# Nanobody substitutions against a zinc ribbon protein

The target was a putative zinc ribbon domain-containing protein from Bacilli.

Target sequence: MGKQKMVYCGSCGKPMKKTDDFGSERDGTLSDKYCELCYQNGSWTEPDIIFDDFYEKSYRGFLNSDRSRIEKFFLKKMYTKKFVRKLERWSK

Starting nanobody, numbered sequentially along the chain: EVQLVESGGGLVQPGRSLTLSCAASGFDFSNSRMGWYRQAPGKQRELVAAILNTVTNYADSVKGRFTISRDNAKNSIYLQMNSLRPEDTALYYCAAKEWGSESNYWGQGTQVTVSS

A model of the two together, with the target as the first chain:
């Protein structure tokens, strides 16, 4: 299987590049919308989390991750509550 | 410094059980996706079981036989392996993915050999 089109998680905005980045449906197939940290077995990994707590965890997680310094620089400026609230999971 | 230390592997007869353990340190364990992968000779490393919060995921080949669990107080995960088969023979790796990360951290692995 060749390289797939890059998509972004509809819950946290994480880029999904590799097969292991995608979450899973109940039948074991890959989600085409949500990443492996947010969505597994057809359900949210944290179904009861409120938006503000999810945003804070996700923001801190991205800044503390193994991403490049350049990527983190842009995340600090662009990863806002407004941005995340527009993602599919959080937009009604 | 991140450390993942597996233990509990060994040589067992088919039909028997083993419990693998992985002790973790150096990262936010409770918010990380933890998992077990295995690699048999000549094959690619494959996911066996994973857990994040209370949500678990298993490879089809181990469903009903293997159970992953986590203990946040001990920063540890476990893999209970029942009804072991020769095809379960592999090097078993503990893996961790912190929230937001692109990569896993990996342990050194513990060998499980199922043979008469």
């Amino acid at each position: 299987m060749g390289k797939q089109k890059m998509v972004y998680c509809g819950s946290c905005g994480k880029p999904m590049k590799k097969t292991d980045d995608f979450g899973s449906e109940r039948d074991g197939t890959l989600s085409d919308k949500y990443c492996e940290l947010c969505y597994q077995n057809g359900s949210w990994t944290e179904p009861d989390i409120i938006f503000d707590d999810f945003y804070e965890k996700s923001y801190r997680g991205f800044l503390n991750s193994d991403r490049s310094r350049i990527e983190k620089f842009f995340l600090k400026k662009m990863y806002t509550k407004k941005f995340v609230r527009k993602l599919e999971r959080w937009s009604k | 410094e991140v450390q993942l230390v597996e233990s509990g592997g060994g040589l067992v007869q088919p039909g028997r059980s083993l419990t693998l353990s992985c002790a973790a340190s150096g990262f936010d364990f409770s918010n990380s996706r933890m998992g077990w992968y295995r690699q048999a000779p000549g094959k690619q490393r494959e996911l066996v079981a994973a857990i994040l919060n209370t949500v678990t995921n298993y490879a089809d080949s181990v469903k009903g036989r293997f159970t992953i669990s986590r203990d946040n107080a001990k920063n540890s995960i476990y893999l209970q392996m029942n009804s072991l088969r020769p095809e379960d023979t592999a090097l078993y790796y503990c893996a961790a993915k912190e929230w937001g990360s692109e990569s896993n951290y990996w342990g050194q692995g513990t060998q499980v050999t199922v043979s008469s």

Every structure and effect described here came from predictions of the interface, not from measurement.

## Candidate 1: S101V+E102Y

Both substitutions lay in the binder's CDR3 loop. S101 only grazed target K14, S65 and D66, whereas E102 formed salt bridges with target K17 and R67 and a backbone hydrogen bond to D66.

The candidate ranked worse than the starting design, which remained the template for further substitutions. No reliable binding pose emerged. Tyrosine cannot supply glutamate's negative charge, a plausible cause, although valine may have contributed.

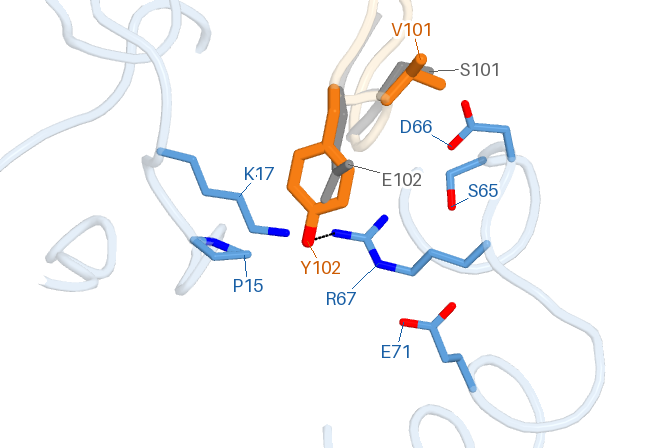
S101V+E102Y near target P15, K17, S65, D66, R67 and E71, with old side chains gray, new ones orange and target residues blue. The close-ups each come from a single predicted structure, whose polar contacts are dashed; the discussion ignores those that don't recur across predictions.

## Candidate 2: T56R

In CDR2, T56 hydrogen-bonded through its backbone to target N41. Arginine here was predicted to weaken binding. The nanobody's placement became uncertain, so contacts could not explain the result; perhaps a long, charged side chain suited this loop poorly.

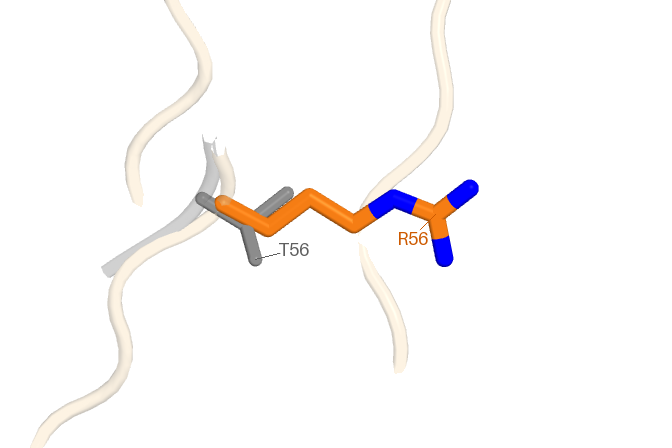
T56R laid onto the template's pose, with no target residue near enough to draw.

## Candidate 3: V55Y+S101K

Tyrosine replaced CDR2's V55, which rested against target Q40 and T45, and lysine replaced the lightly engaged S101. Computed binding went down, and the complex could not be modelled with confidence. Either the ring's bulk or an added positive charge near target K14 might have been responsible.

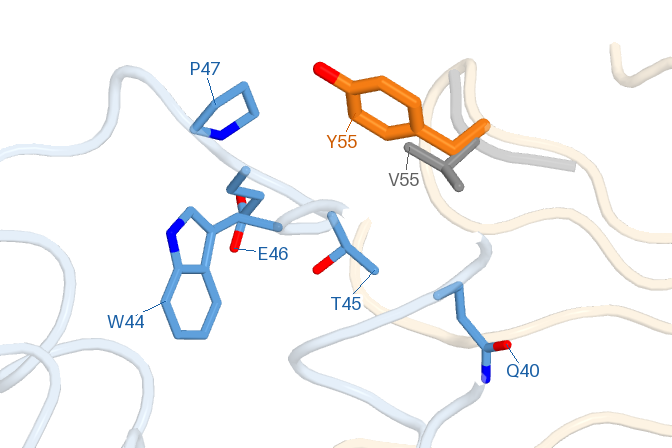
V55Y laid onto the template's pose beside target Q40, W44, T45, E46 and P47.

## Candidate 4: L52M+W99F

L52 in CDR2 lay against target L37 and T45. W99 in CDR3 sat among target L37, C38, F54, K57 and S58, hydrogen-bonding to S58. With methionine and phenylalanine in their places, the candidate ranked far better and became the template.

M52 kept leucine's partners. F99 gave up the hydrogen bond and target K57 but reached C12 and G61, while binder S101 and S103 gained hydrogen bonds to target D66. Flexible methionine and a smaller ring may have let the loops settle differently, but this comparison could not apportion the credit.

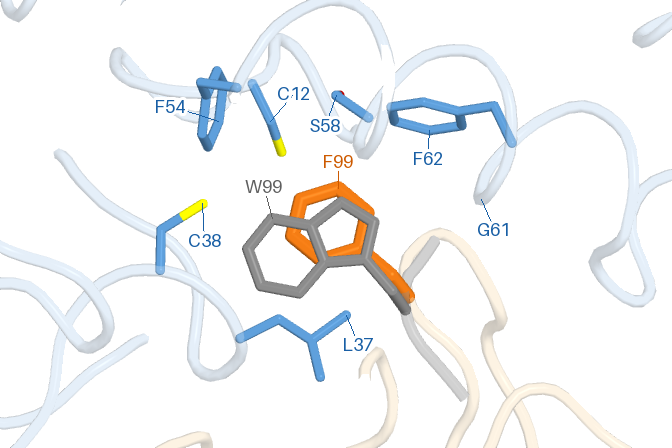
W99F among target C12, L37, C38, F54, S58, G61 and F62.

## Candidate 5: M52H

Histidine took the place of M52, which contacted target L37 and T45. Predicted binding weakened. H52 kept both partners and added a hydrogen bond to the L37 backbone, but binder N53, F99 and S101 each lost contacts. A rigid, polar ring probably suited this patch less than a pliable hydrophobic chain.

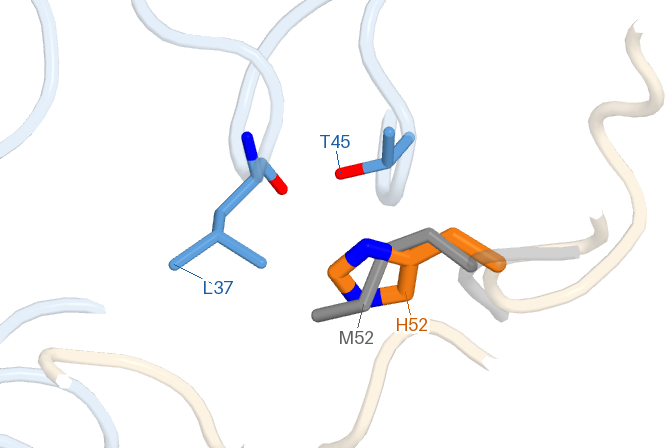
M52H beside target L37 and T45.

## Candidate 6: N53Q+S101Q

N53 in CDR2 touched target T45 and E46 and hydrogen-bonded to the T45 backbone. S101 now hydrogen-bonded to target K14 and D66. With glutamine at both positions, the candidate ranked worse.

Q53 lost its hydrogen bond, while Q101 bonded to the backbones of target N64 and D66. Salt bridges from binder D28 to target R60 and binder R33 to target E36 disappeared, suggesting that the longer side chains had shifted the wider interface.

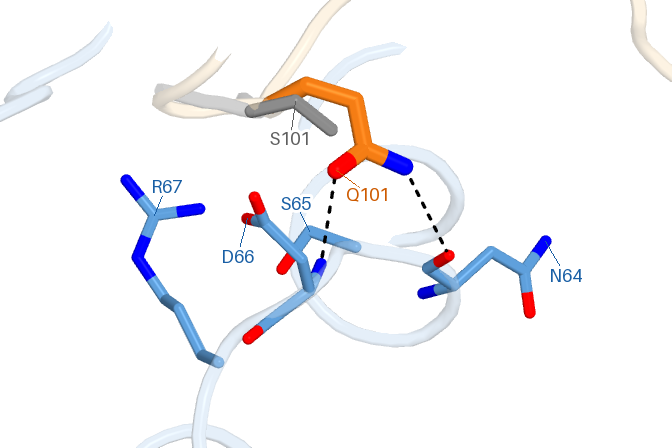
S101Q beside target N64, S65, D66 and R67.

## Candidate 7: S101H

Here S101, with its hydrogen bonds to target K14 and D66, was changed alone. Computed binding went up, and H101 joined the template.

Histidine traded those bonds for packing against target S65. Binder F99 gained target K57 but lost G61, and CDR2 shed some packing. The ring may have fitted the target loop's shape well, though the contacts did not clearly explain the gain.

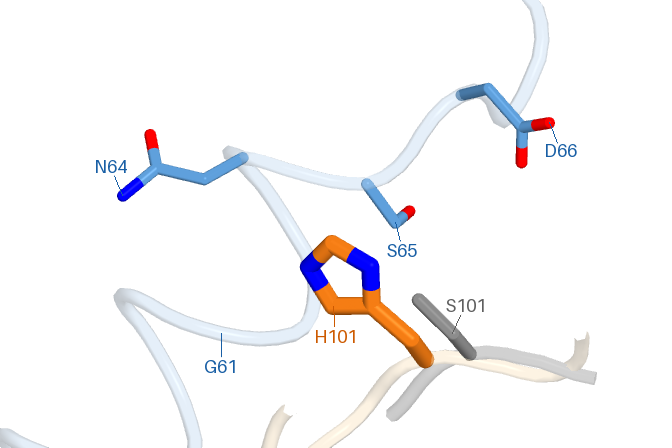
S101H near target G61, N64, S65 and D66.

## Candidate 8: N31W+F99M

N31 in CDR1 just brushed target E46 and K57, while F99 nestled among target C12, L37, C38, F54, K57 and S58. Substituting tryptophan and methionine was predicted to weaken binding.

W31 spread across target E46, I49, F54 and K57, and M99 kept all of phenylalanine's partners except K57. The extra contact may have failed to offset the loss of a flat ring at 99, or tryptophan itself may have been awkward to accommodate.

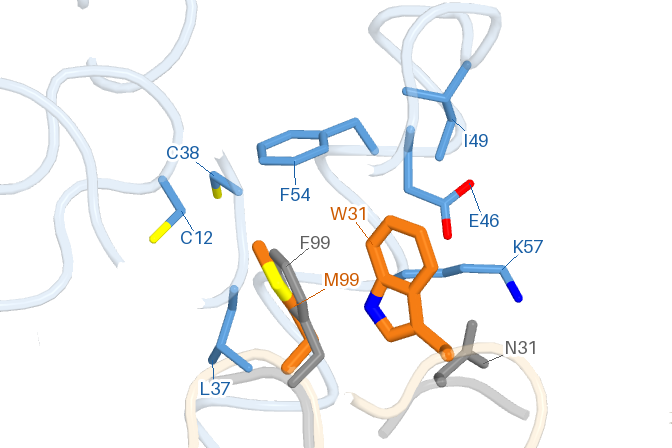
N31W+F99M with target C12, L37, C38, E46, I49, F54 and K57.

## Candidate 9: N53R

N53, hydrogen-bonded to the target T45 backbone and touching E46, became arginine. This candidate ranked worse. R53 formed a salt bridge with target E46, but lost the backbone bond and approached the positive target K57. Binder R33 also lost its bridge to target E36. The new charge pair apparently cost more than it returned.

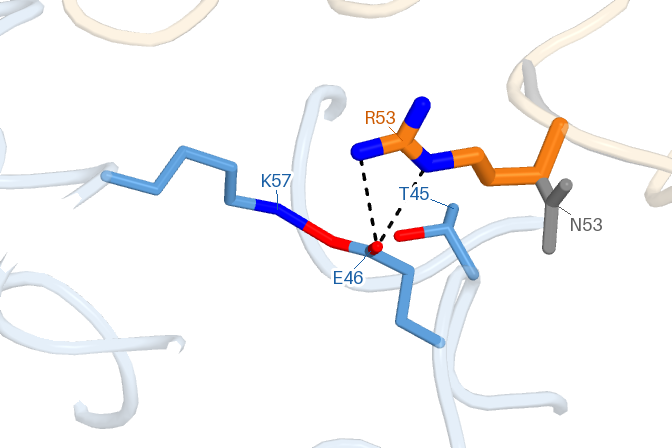
N53R near target T45, E46 and K57.

## Candidate 10: G100L

Leucine replaced CDR3's G100, whose backbone hydrogen-bonded to target R67. Computed binding fell. L100 kept that bond and reached target C12, K14, S58 and F62, but binder F99 lost target C12, and binder R33 and K97 lost interactions with target E36. The added side chain may have disturbed how the loop sat.

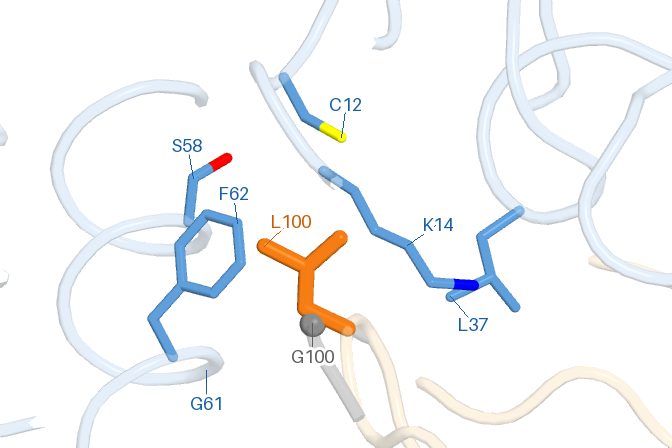
G100L among target C12, K14, L37, S58, G61 and F62.

## Candidate 11: F99L+H101S

Leucine replaced F99 in the pocket around target L37 and F54, and H101, which leaned on target S65, reverted to serine. The candidate ranked far worse and had no dependable pose. Serine had already ranked below histidine at 101, and removing the aromatic ring at 99 probably compounded the loss.

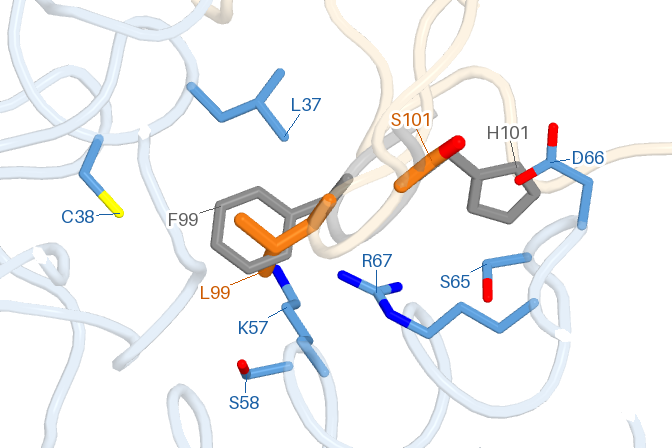
F99L+H101S with target L37, C38, K57, S58, S65, D66 and R67.

## Candidate 12: G100A

Alanine added only a methyl group to G100, the backbone partner of target R67. Predicted binding weakened sharply. A100 retained the hydrogen bond and touched target G61 and F62, so the contacts left the drop unexplained. Since both small and large side chains fared poorly, the loop may have needed a backbone shape that glycine adopts most easily.

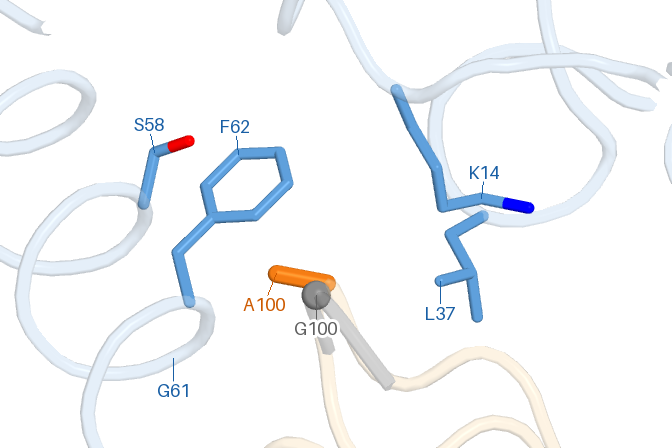
G100A near target K14, L37, S58, G61 and F62.

## Candidate 13: F99W

F99, seated between target C12, L37 and C38 and the helix carrying F54, K57 and S58, returned to tryptophan. Computed binding was essentially unchanged, and the template kept phenylalanine.

W99 regained the hydrogen bond to target S58 but lost C12, and binder R33 lost its bridge to target E36. The pocket seemed to accept either ring. This hinted that L52M had mattered in candidate 4, although position 101 had changed since then.

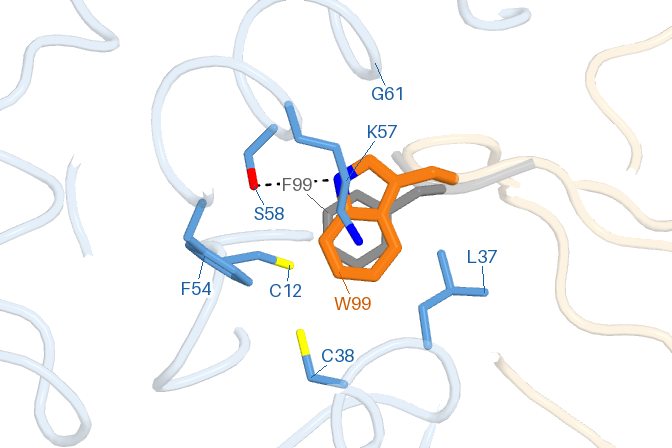
F99W among target C12, L37, C38, F54, K57, S58 and G61.

## Candidate 14: T56H+H101N

In this template, T56 scarcely reached target N41, and H101 rested on target S65. Changing them to histidine and asparagine gave a worse ranking.

H56 stayed peripheral. N101 kept target S65 and hydrogen-bonded to the D66 backbone, but binder R33 and K97 lost interactions with target E36. Those losses, or the missing ring at 101, may have outweighed the new bond.

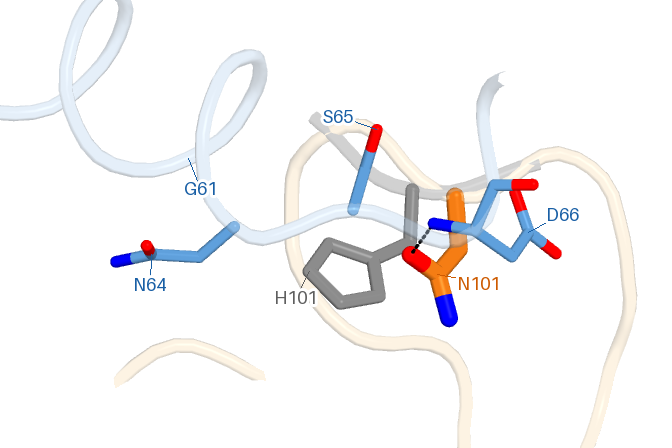
H101N beside target G61, N64, S65 and D66.

## Candidate 15: H101L

Leucine replaced H101 at its contact with target S65. Computed binding went down steeply. L101 still touched S65 and made a backbone hydrogen bond to target K14, while binder E102 lost its packing against target R67. These modest changes hardly explained so large a drop, though a purely hydrophobic side chain may have matched this polar loop poorly.

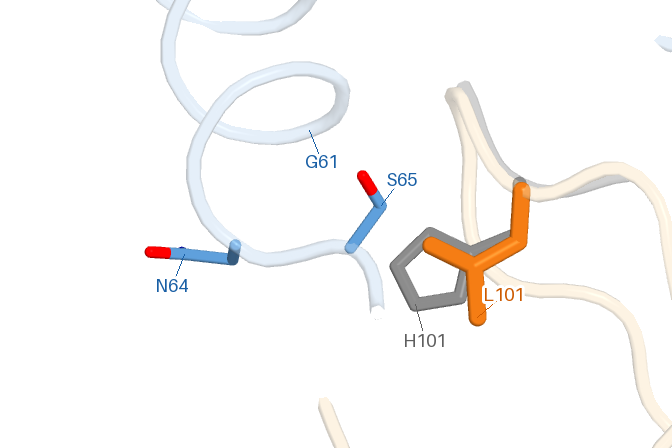
H101L near target G61, N64 and S65.

## Candidate 16: N53H+F99Y

Histidine replaced N53, which bonded to the target T45 backbone and touched E46, and tyrosine replaced F99 in the pocket around target L37 and F54. The pair was predicted to strengthen binding and was carried into the template.

H53 lay against target T45 and E46, hydrogen-bonding to E46. Y99 kept target L37, F54, K57 and S58 but released C12 and C38. Binder M52 regained target L37, and binder H101 bonded to the target G61 backbone. Histidine may have engaged E46 without arginine's length and full charge, but neither substitution was tested alone.

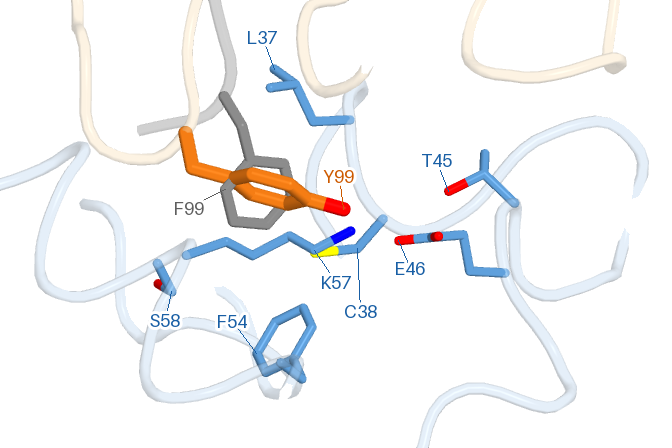
F99Y with target L37, C38, T45, E46, F54, K57 and S58.

## Candidate 17: E102R

Arginine reversed the charge of E102, which formed salt bridges with target K17 and R67. The candidate ranked far worse. R102 found a bridge to target E71 but lost both original bridges and sat beside the positive R67. Binder T56 and N57 also lost hydrogen bonds to target N41. Exchanging attraction for repulsion was the likely cause.

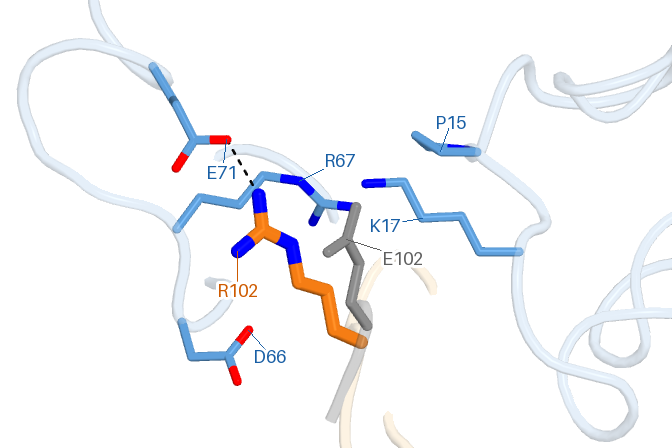
E102R near target P15, K17, D66, R67 and E71.

## The resulting design: L52M+N53H+W99Y+S101H

Candidate 16 was the best overall. It ranked far better than the starting nanobody, and its interface was predicted with confidence.

Final sequence: EVQLVESGGGLVQPGRSLTLSCAASGFDFSNSRMGWYRQAPGKQRELVAAIMHTVTNYADSVKGRFTISRDNAKNSIYLQMNSLRPEDTALYYCAAKEYGHESNYWGQGTQVTVSS

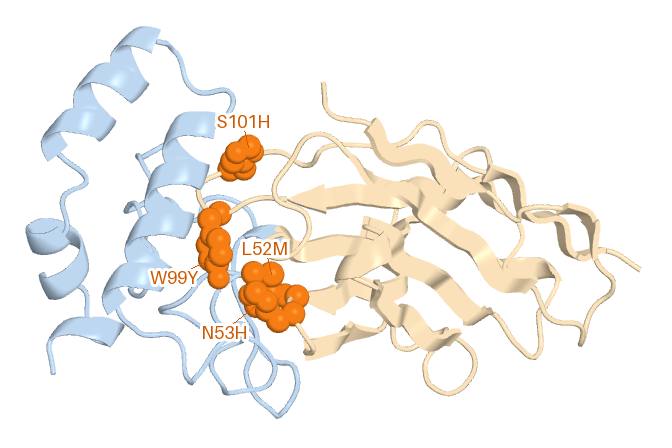
The whole final complex, with the target pale blue, the binder pale orange and side chains that differ from the start as orange spheres.

## What this target wants from a binder

In CDR3, the predictions favored an aromatic ring at 99 against target L37, F54, K57 and S58, with no clear winner among phenylalanine, tryptophan and tyrosine. They also favored glycine at 100, histidine at 101 beside target S65, and glutamate at 102 to pair with target K17 and R67.

In CDR2, they favored flexible, hydrophobic methionine at 52 over target L37 and T45, and a compact hydrogen-bonding residue at 53 near target E46. The best design also retained V55, T56 and N57 along target Q40 and N41, and CDR3's K97 paired with target D21 and E36.

The predictions argued against adding a side chain at 100, histidine at 52, leucine at 101, and arginine at 53, 56 or 102. Nonaromatic residues at 99 and bulky rings at 31 or 55 also looked unfavorable, though they appeared only in paired substitutions. New contacts alone were a poor guide, because many lower-ranked candidates gained them while losing others elsewhere.